# Designing a minibinder along a strand edge and the sheet beside it

The surface this binder covers has two parts: an exposed strand near the target's N-terminus, and a neighboring sheet face where aromatic side chains mingle with charged ones. The target is a DUF2779 domain-containing protein from Campylobacterales, possibly a single domain of it.

Target sequence: MTNKIINKTYIKTHTKLIRDYFSALTFPIYYLELSEVKQSEKKCSYFFYSLHIEYEDKSIEHKELDIVDNSDSHLTLAAILCKDIPNNVSILSSNIKMQKQIIKDLAIKYESLSPNLISIYENSKDLHCAFKETKEQF

Starting minibinder, 89 residues: MEKEIEIEVELSDGSGVIEITISPDGKKVIMEFEEPDYRIRVVIIYDEEKDEVDIYIEYEAPELTVDYLRVLLRMRYLAYSFAREMVRQ

The two are predicted to dock like this:
């Protein structure tokens, strides 16, 4: 018998909130998901990085990486973030607190990448302002 | 009666396919990813009368590994994208 995790998430939002949130953004729009994920059986953590870049013509570019969380992977993650995300762009996140903490820690650790990482940190916006989760079940 | 639009999105690592069904009026989108032990289902509904968008996300898995988190987050992004397109002028 396999134990399974069942998770149900519900988002209800008014269309005006969605339109207002996105009308204030400039293209391209960067959807960044950055998480540290613990794998219980392996006794280790992974960094998970997912980036979608939306252009004004509605084309989408997608990049992703998962990597074991160790000292070598921190530099790799920091370098990839700086490579993939320009300065002074709109960055959206649905897990903004964890994402900002990871970016802040990397900026402290790697001084040469700090200006770019601080730009990512400062330009990160909470996607839940447009798509707020509720506890209602269906 | 008009037909639903069916789309398959292949994952770049070859791990599976996200199946997407769009209602004829474009106001309902269903996205499904299913493996023997893992499933993810997302439903997006635009209620024009209430001027609201509803997004339902369900997953069932033994644990949420990095592999399944990749798919889940990809499907959440697509859900936000569909929701935005449903309300675009």
């Amino acid at each position: 018998m396999t134990n399974k995790i069942i998770n149900k998430t519900y988002i209800k939002t008014h269309t005006k909130l969605i339109r207002d949130y996105f009308s204030a953004l400039t293209f391209p729009i960067y959807y960044l998901e950055l998480s540290e994920v613990k794998q219980s059986e392996k006794k280790c953590s992974y960094f998970f990085y997912s980036l979608h870049i939306e252009y004004e013509d509605k084309s989408i570019e997608h990049k992703e990486l998962d990597i074991v969380d160790n000292s070598d992977s921190h530099l790799t993650l920091a370098a990839i973030l700086c490579k993939d995300i320009p300065n002074n762009v709109s960055i959206l996140s649905s897990n903004i607190k964890m994402q900002k903490q990871i970016i802040k820690d990397l900026a402290i650790k790697y001084e040469s990448l700090s200006p770019n990482l601080i730009s990512i940190y400062e330009n990160s916006k909470d996607l839940h302002c447009a798509f707020k989760e509720t506890k209602e079940q269906f | 009666m008009e037909k639903e639009i069916e789309i398959e999105v292949e994952l770049s690592d070859g791990s599976g396919v996200i199946e997407i069904t769009i209602s004829p009026d474009g106001k309902k989108v269903i996205m499904e990813f299913e493996e023997p032990d893992y499933r993810i289902r997302v439903v997006i509904i635009y209620d024009e009368e209430k001027d609201e968008v509803d997004i339902y996300i369900e997953y069932e898995a033994p644990e949420l590994t990095v592999d399944y988190l990749r798919v889940l987050l990809r499907m959440r992004y697509l859900a936000y994208s569909f929701a935005r397109e449903m309300v675009r002028q």

The binder's fifth strand pairs backbone to backbone with target residues I5 through T15, while its helix lies across target Y31, F48, H52 and F131. All structures and binding outcomes here come from computation, not measurement. Each variant mutates the incumbent, the best binder so far, and is compared with it.

## 1. D54H

D54H comes out ahead in the prediction and becomes the incumbent. On the pairing strand, histidine keeps aspartate's hydrogen bond to target Y10 but rests against target K12 instead of forming a salt bridge. A ring may suit this spot better than a negative charge.

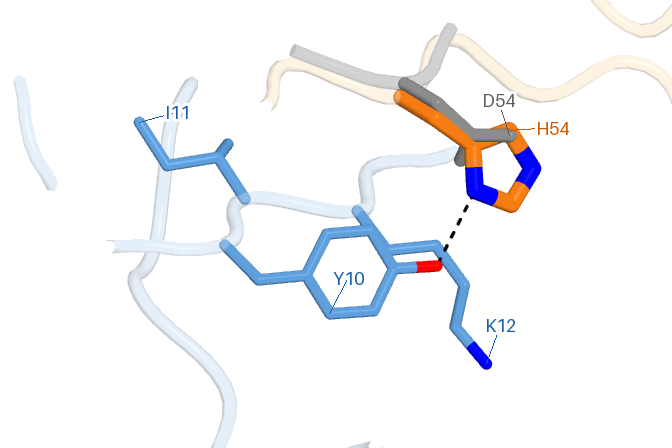
D54H with target Y10, I11 and K12; close-ups show old side chains in gray, new ones in orange and target residues in blue. Here and below, any dashes link polar atoms that lie close in one sampled model; the description keeps to bonds found in a majority of the models.

## 2. Y59K + R76H + Y77R + R88Q

Y59K + R76H + Y77R + R88Q is predicted to weaken binding. Binder K59 adds a hydrogen bond to target N7, but the helix loses R76's salt bridge with target E133. Binder R77 still meets target Y31 and H52, though burying a charge there could be costly.

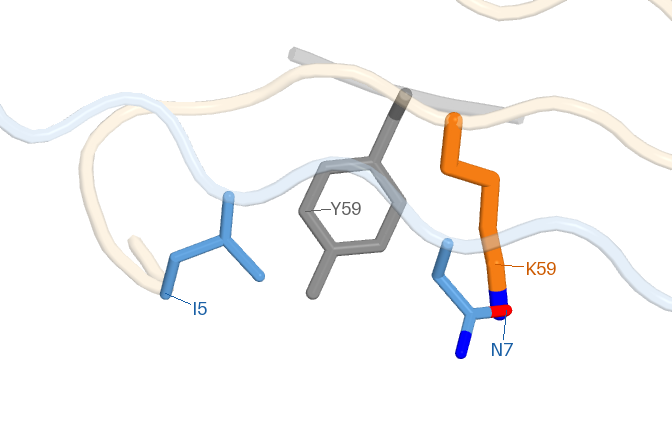
Y59K beside target I5 and N7.

## 3. Y46G

Y46G is predicted to be tolerated, and the incumbent stays. Removing this fourth-strand ring ends its contact with target T15, and binder D51's side chain lets go of T15 too. Both contacts appear dispensable.

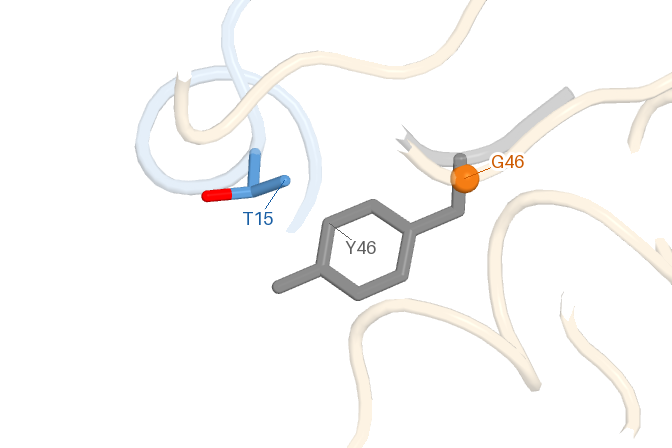
Y46G next to target T15.

## 4. R88S

With R88S, the predicted effect is neutral. Near the binder's C-terminus, arginine sits close to the like-charged target K58, whereas serine makes no lasting contact. Any relief from repulsion seems too small to matter.

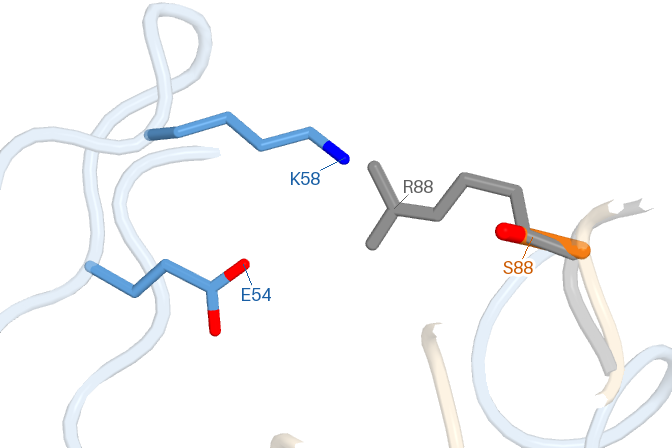
R88S with target E54 and K58.

## 5. I55L + R76K

The modelled interaction gets weaker with I55L + R76K. In the pairing strand, isoleucine touches both target I11 and F131, but leucine reaches only I11. Lysine also drops the helix's salt bridge to target E133, so either loss could be responsible.

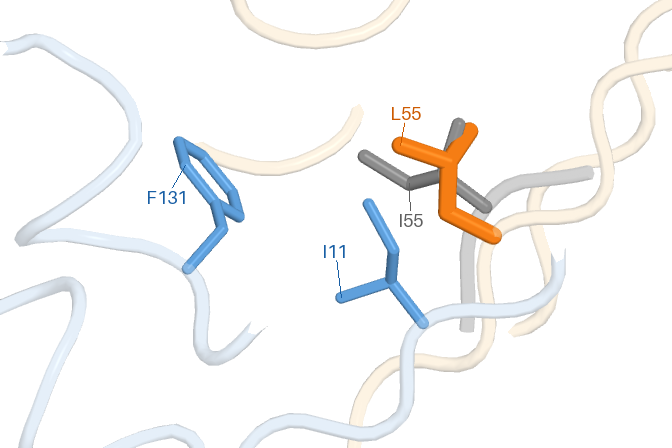
I55L alongside target I11 and F131.

## 6. D37E + E63G + L69E + E85D

D37E + E63G + L69E + E85D comes out behind in the prediction. Glycine removes a binder loop's hydrogen bond to target S40, and the shorter D85 loses the salt bridge to target K58. Binder positions 37 and 69, already marginal, lose touch altogether.

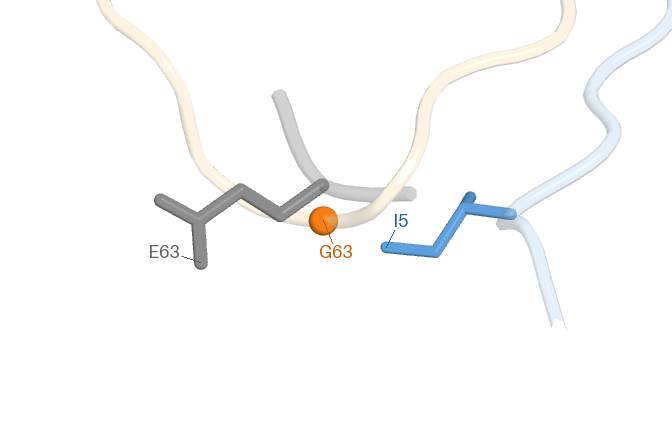
E63G near target I5, with the old binder overlaid on the new pose.

## 7. I57Y

I57Y is predicted to be severely damaging. Tyrosine keeps the backbone hydrogen bond to target T9 and adds side-chain contact, yet binder I55 loses its packing against target I11, and binder Y56 loses target F138. The bulky ring probably unsettles the neighboring stretch of strand.

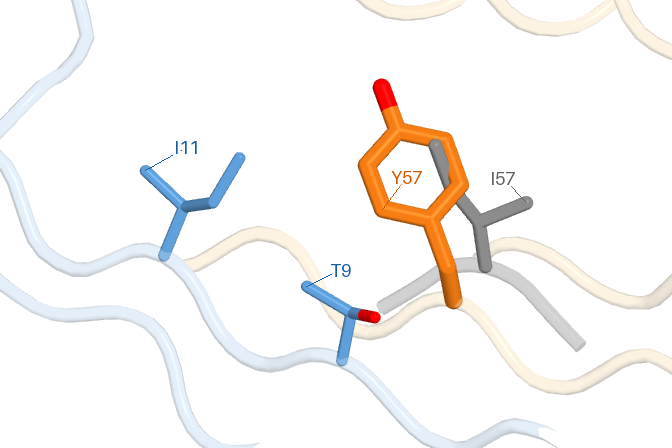
I57Y with target T9 and I11.

## 8. S12F + L69V + L73D + Y77F

S12F + L69V + L73D + Y77F is predicted to strengthen binding, and all four mutations carry forward. Binder F12 reaches from a previously unengaged loop position to target H52 and H62. Along the helix, V69 settles against target V37 and F48, while F77 adds target I60 to its contacts with Y31 and H52.

Binder D73 keeps leucine's contacts and gains a hydrogen bond to target S50, despite lying near the negative target E33. Broader coverage of the sheet plausibly helps, but no single mutation can claim the gain.

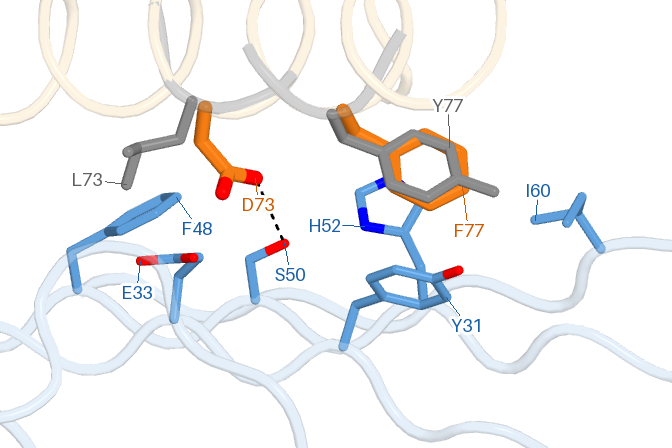
L73D and Y77F among target Y31, E33, F48, S50, H52 and I60.

## 9. I44V + D51E + A61P + L64I

I44V + D51E + A61P + L64I leaves predicted binding about the same. Binder E51 holds target T15 by the backbone alone, and proline, lacking an amide hydrogen, loses the backbone bond to target I5. Binder positions 44 and 64 make little or no contact. The ends of the pairing look forgiving.

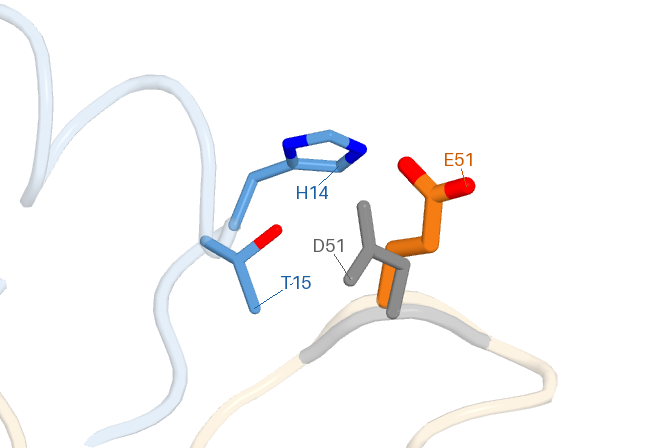
D51E beside target H14 and T15.

## 10. D51Q

The prediction is essentially unchanged by D51Q. Glutamine reproduces aspartate's contacts with target H14 and T15, hydrogen bonds included, suggesting that this end of the strand needs no negative charge.

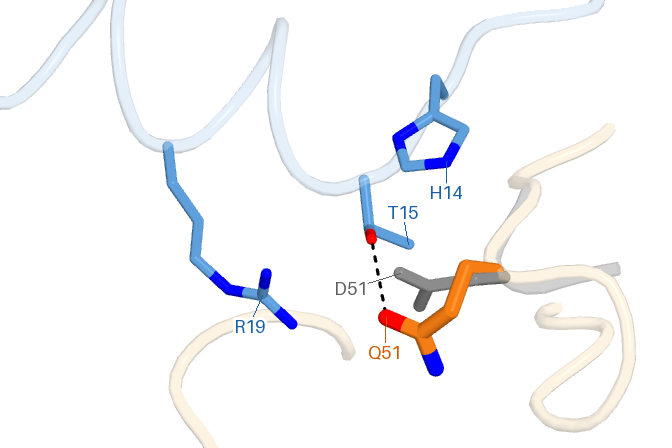
D51Q with target H14, T15 and R19.

## 11. E60Y

E60Y has no clear predicted effect. Glutamate lies against target K4 and I6, while tyrosine keeps only I6. An aromatic ring apparently has little to offer this late in the strand.

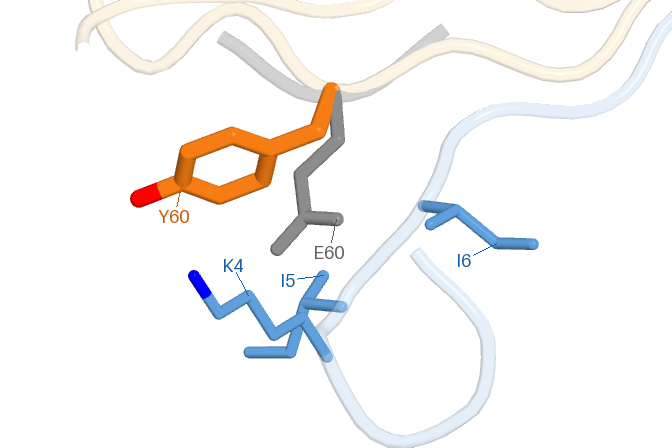
E60Y near target K4, I5 and I6.

## 12. A61Y

A61Y comes out level in the prediction. Tyrosine preserves the backbone bond to target I5 and leans on that residue too. The strand's tip seems to have room for bulk without rewarding it.

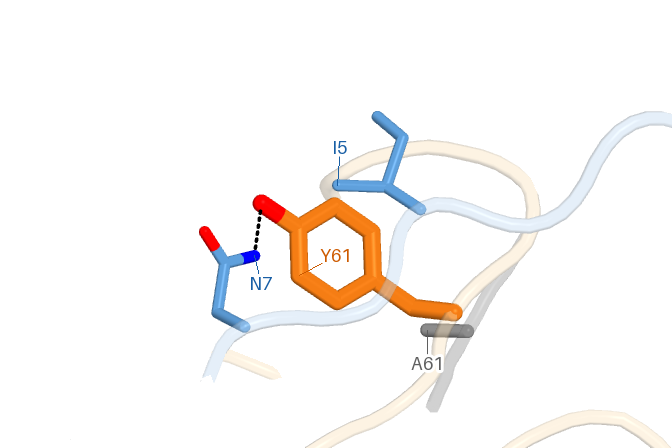
A61Y next to target I5 and N7.

## 13. F12M + R70K

F12M + R70K is predicted to be tolerated, without displacing the incumbent. Methionine stays on target H62 and trades H52 for E64. In the helix, lysine loses the salt bridge to target E64 but keeps that to D66, which may be enough.

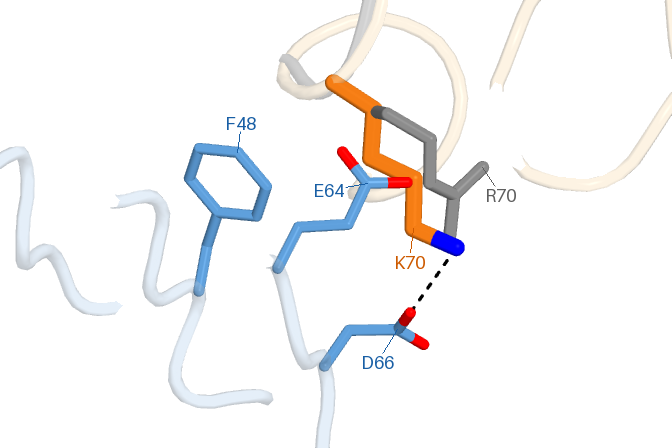
R70K with target F48, E64 and D66.

## 14. V69Y

The modelled interaction holds steady with V69Y. Tyrosine covers the same target residues as valine, V37 and F48, so extra size at this helix position seems to buy nothing.

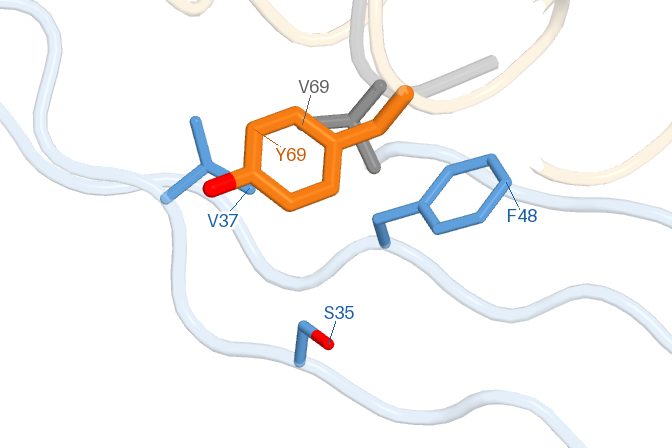
V69Y beside target S35, V37 and F48.

## 15. I55A + V66G + R70Y + F77R

For I55A + V66G + R70Y + F77R, the predicted effect is strongly negative. Alanine gives up side-chain contact with target I11 and F131, glycine abandons target Y46, F48 and D66, and tyrosine cannot replace the salt bridges to target E64 and D66. Binder R77 pairs with target E33 but loses I60. One new charge pair probably cannot repay so much lost contact.

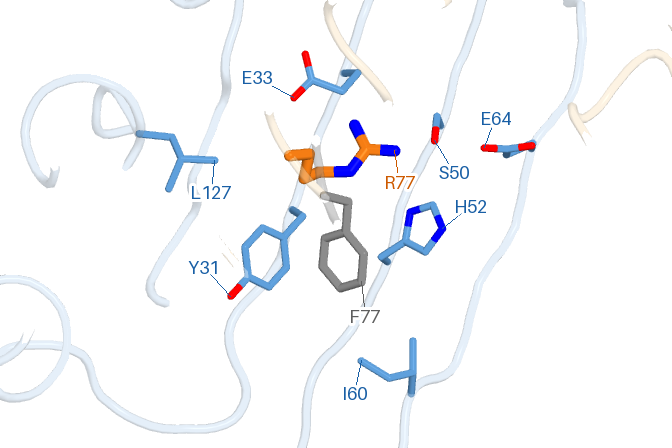
F77R among target Y31, E33, H52, I60 and nearby residues.

## 16. A61S + P62D + D73R + Y80L

A61S + P62D + D73R + Y80L falls far behind in the prediction. Binder R73 loses the hydrogen bond to target S50 and, despite its charge, forms no salt bridge with target E33. The other substitutions largely keep their partners, including target L127 and F131 for binder L80. Elsewhere, binder I55 and Y56 slip from target I11 and F138, so the damage may be spread out.

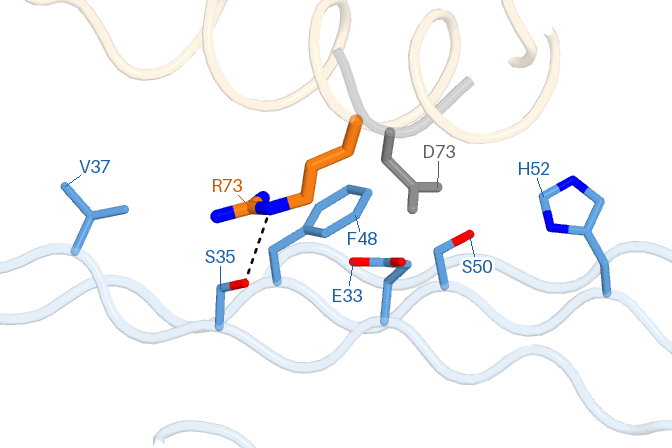
D73R with target E33, F48, S50 and their neighbors.

## 17. F12L + D73R

F12L + D73R is predicted to be damaging. Binder R73 again touches target F48 while missing E33 and S50. Leucine meets target H62 and E64, just as the tolerated methionine does, which casts suspicion on the arginine without isolating it.

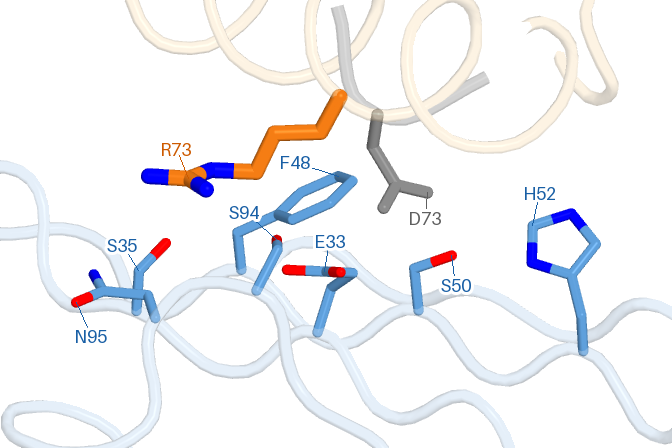
D73R near target E33, F48, S50 and H52.

## 18. D51E + Y56F

D51E + Y56F is predicted to be advantageous and becomes the incumbent. Binder E51 keeps target H14 and the backbone bond to T15, but loses side-chain contact with T15. Phenylalanine retains tyrosine's partners, target Y10 and F138, and binder I45 and H54 now also reach F138. Closer packing around that ring may explain the gain, though neither mutation is tested alone.

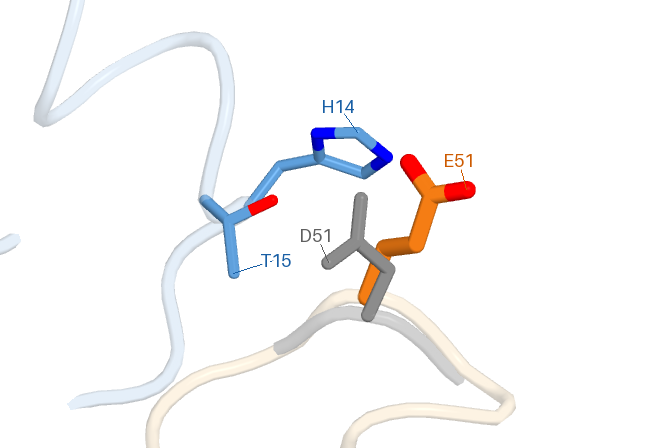
D51E alongside target H14 and T15.

## 19. Y59E + V66L

Y59E + V66L makes little difference to predicted binding and is not kept. Glutamate trades contact with target I5 for an extra hydrogen bond to N7. In the helix, leucine gains target V37 but loses Q39 and F48. The exchanges may simply cancel.

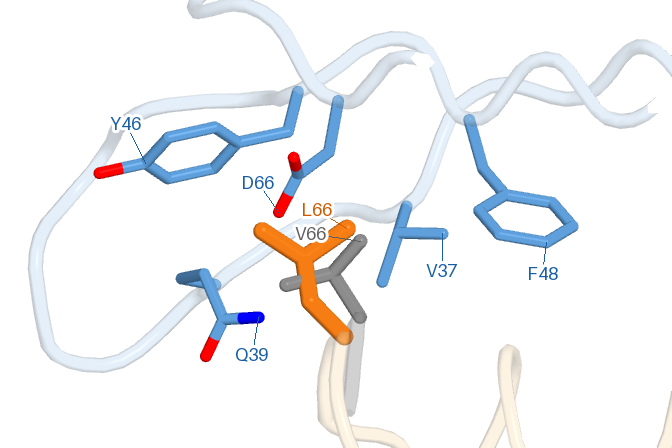
V66L among target V37, Q39, Y46, F48 and D66.

## What this target wants

The overall best is variant 18, which is far ahead of the start in the prediction and has a confidently modelled interface. It carries S12F + D51E + D54H + Y56F + L69V + L73D + Y77F.

Final sequence: MEKEIEIEVELFDGSGVIEITISPDGKKVIMEFEEPDYRIRVVIIYDEEKEEVHIFIEYEAPELTVDYVRVLDRMRFLAYSFAREMVRQ

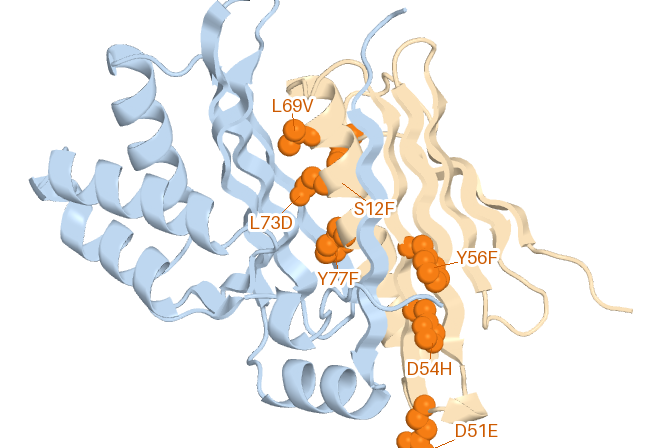
The final complex, with the target in pale blue, the binder in pale orange and side chains changed from the start as orange spheres.

The predictions favor a binder strand paired along target I5 to T15, with closely fitted side chains in its middle. That means isoleucine at binder 55 against target I11 and F131, isoleucine at 57, and rings at 54 and 56 around target Y10 and F138. Binder positions 51, 60 and 61 are more permissive.

Across the sheet, they favor hydrophobic side chains at binder 12, 66, 69 and 77, a positive charge at 70 facing target D66, and aspartate at 73 bonding to target S50. Support for these comes mostly from combined mutations.

The clearest thing to avoid is tyrosine at binder 57. Variants that replace binder I55, or put arginine at 73 or 77, also consistently fall behind in the prediction, though always alongside other changes.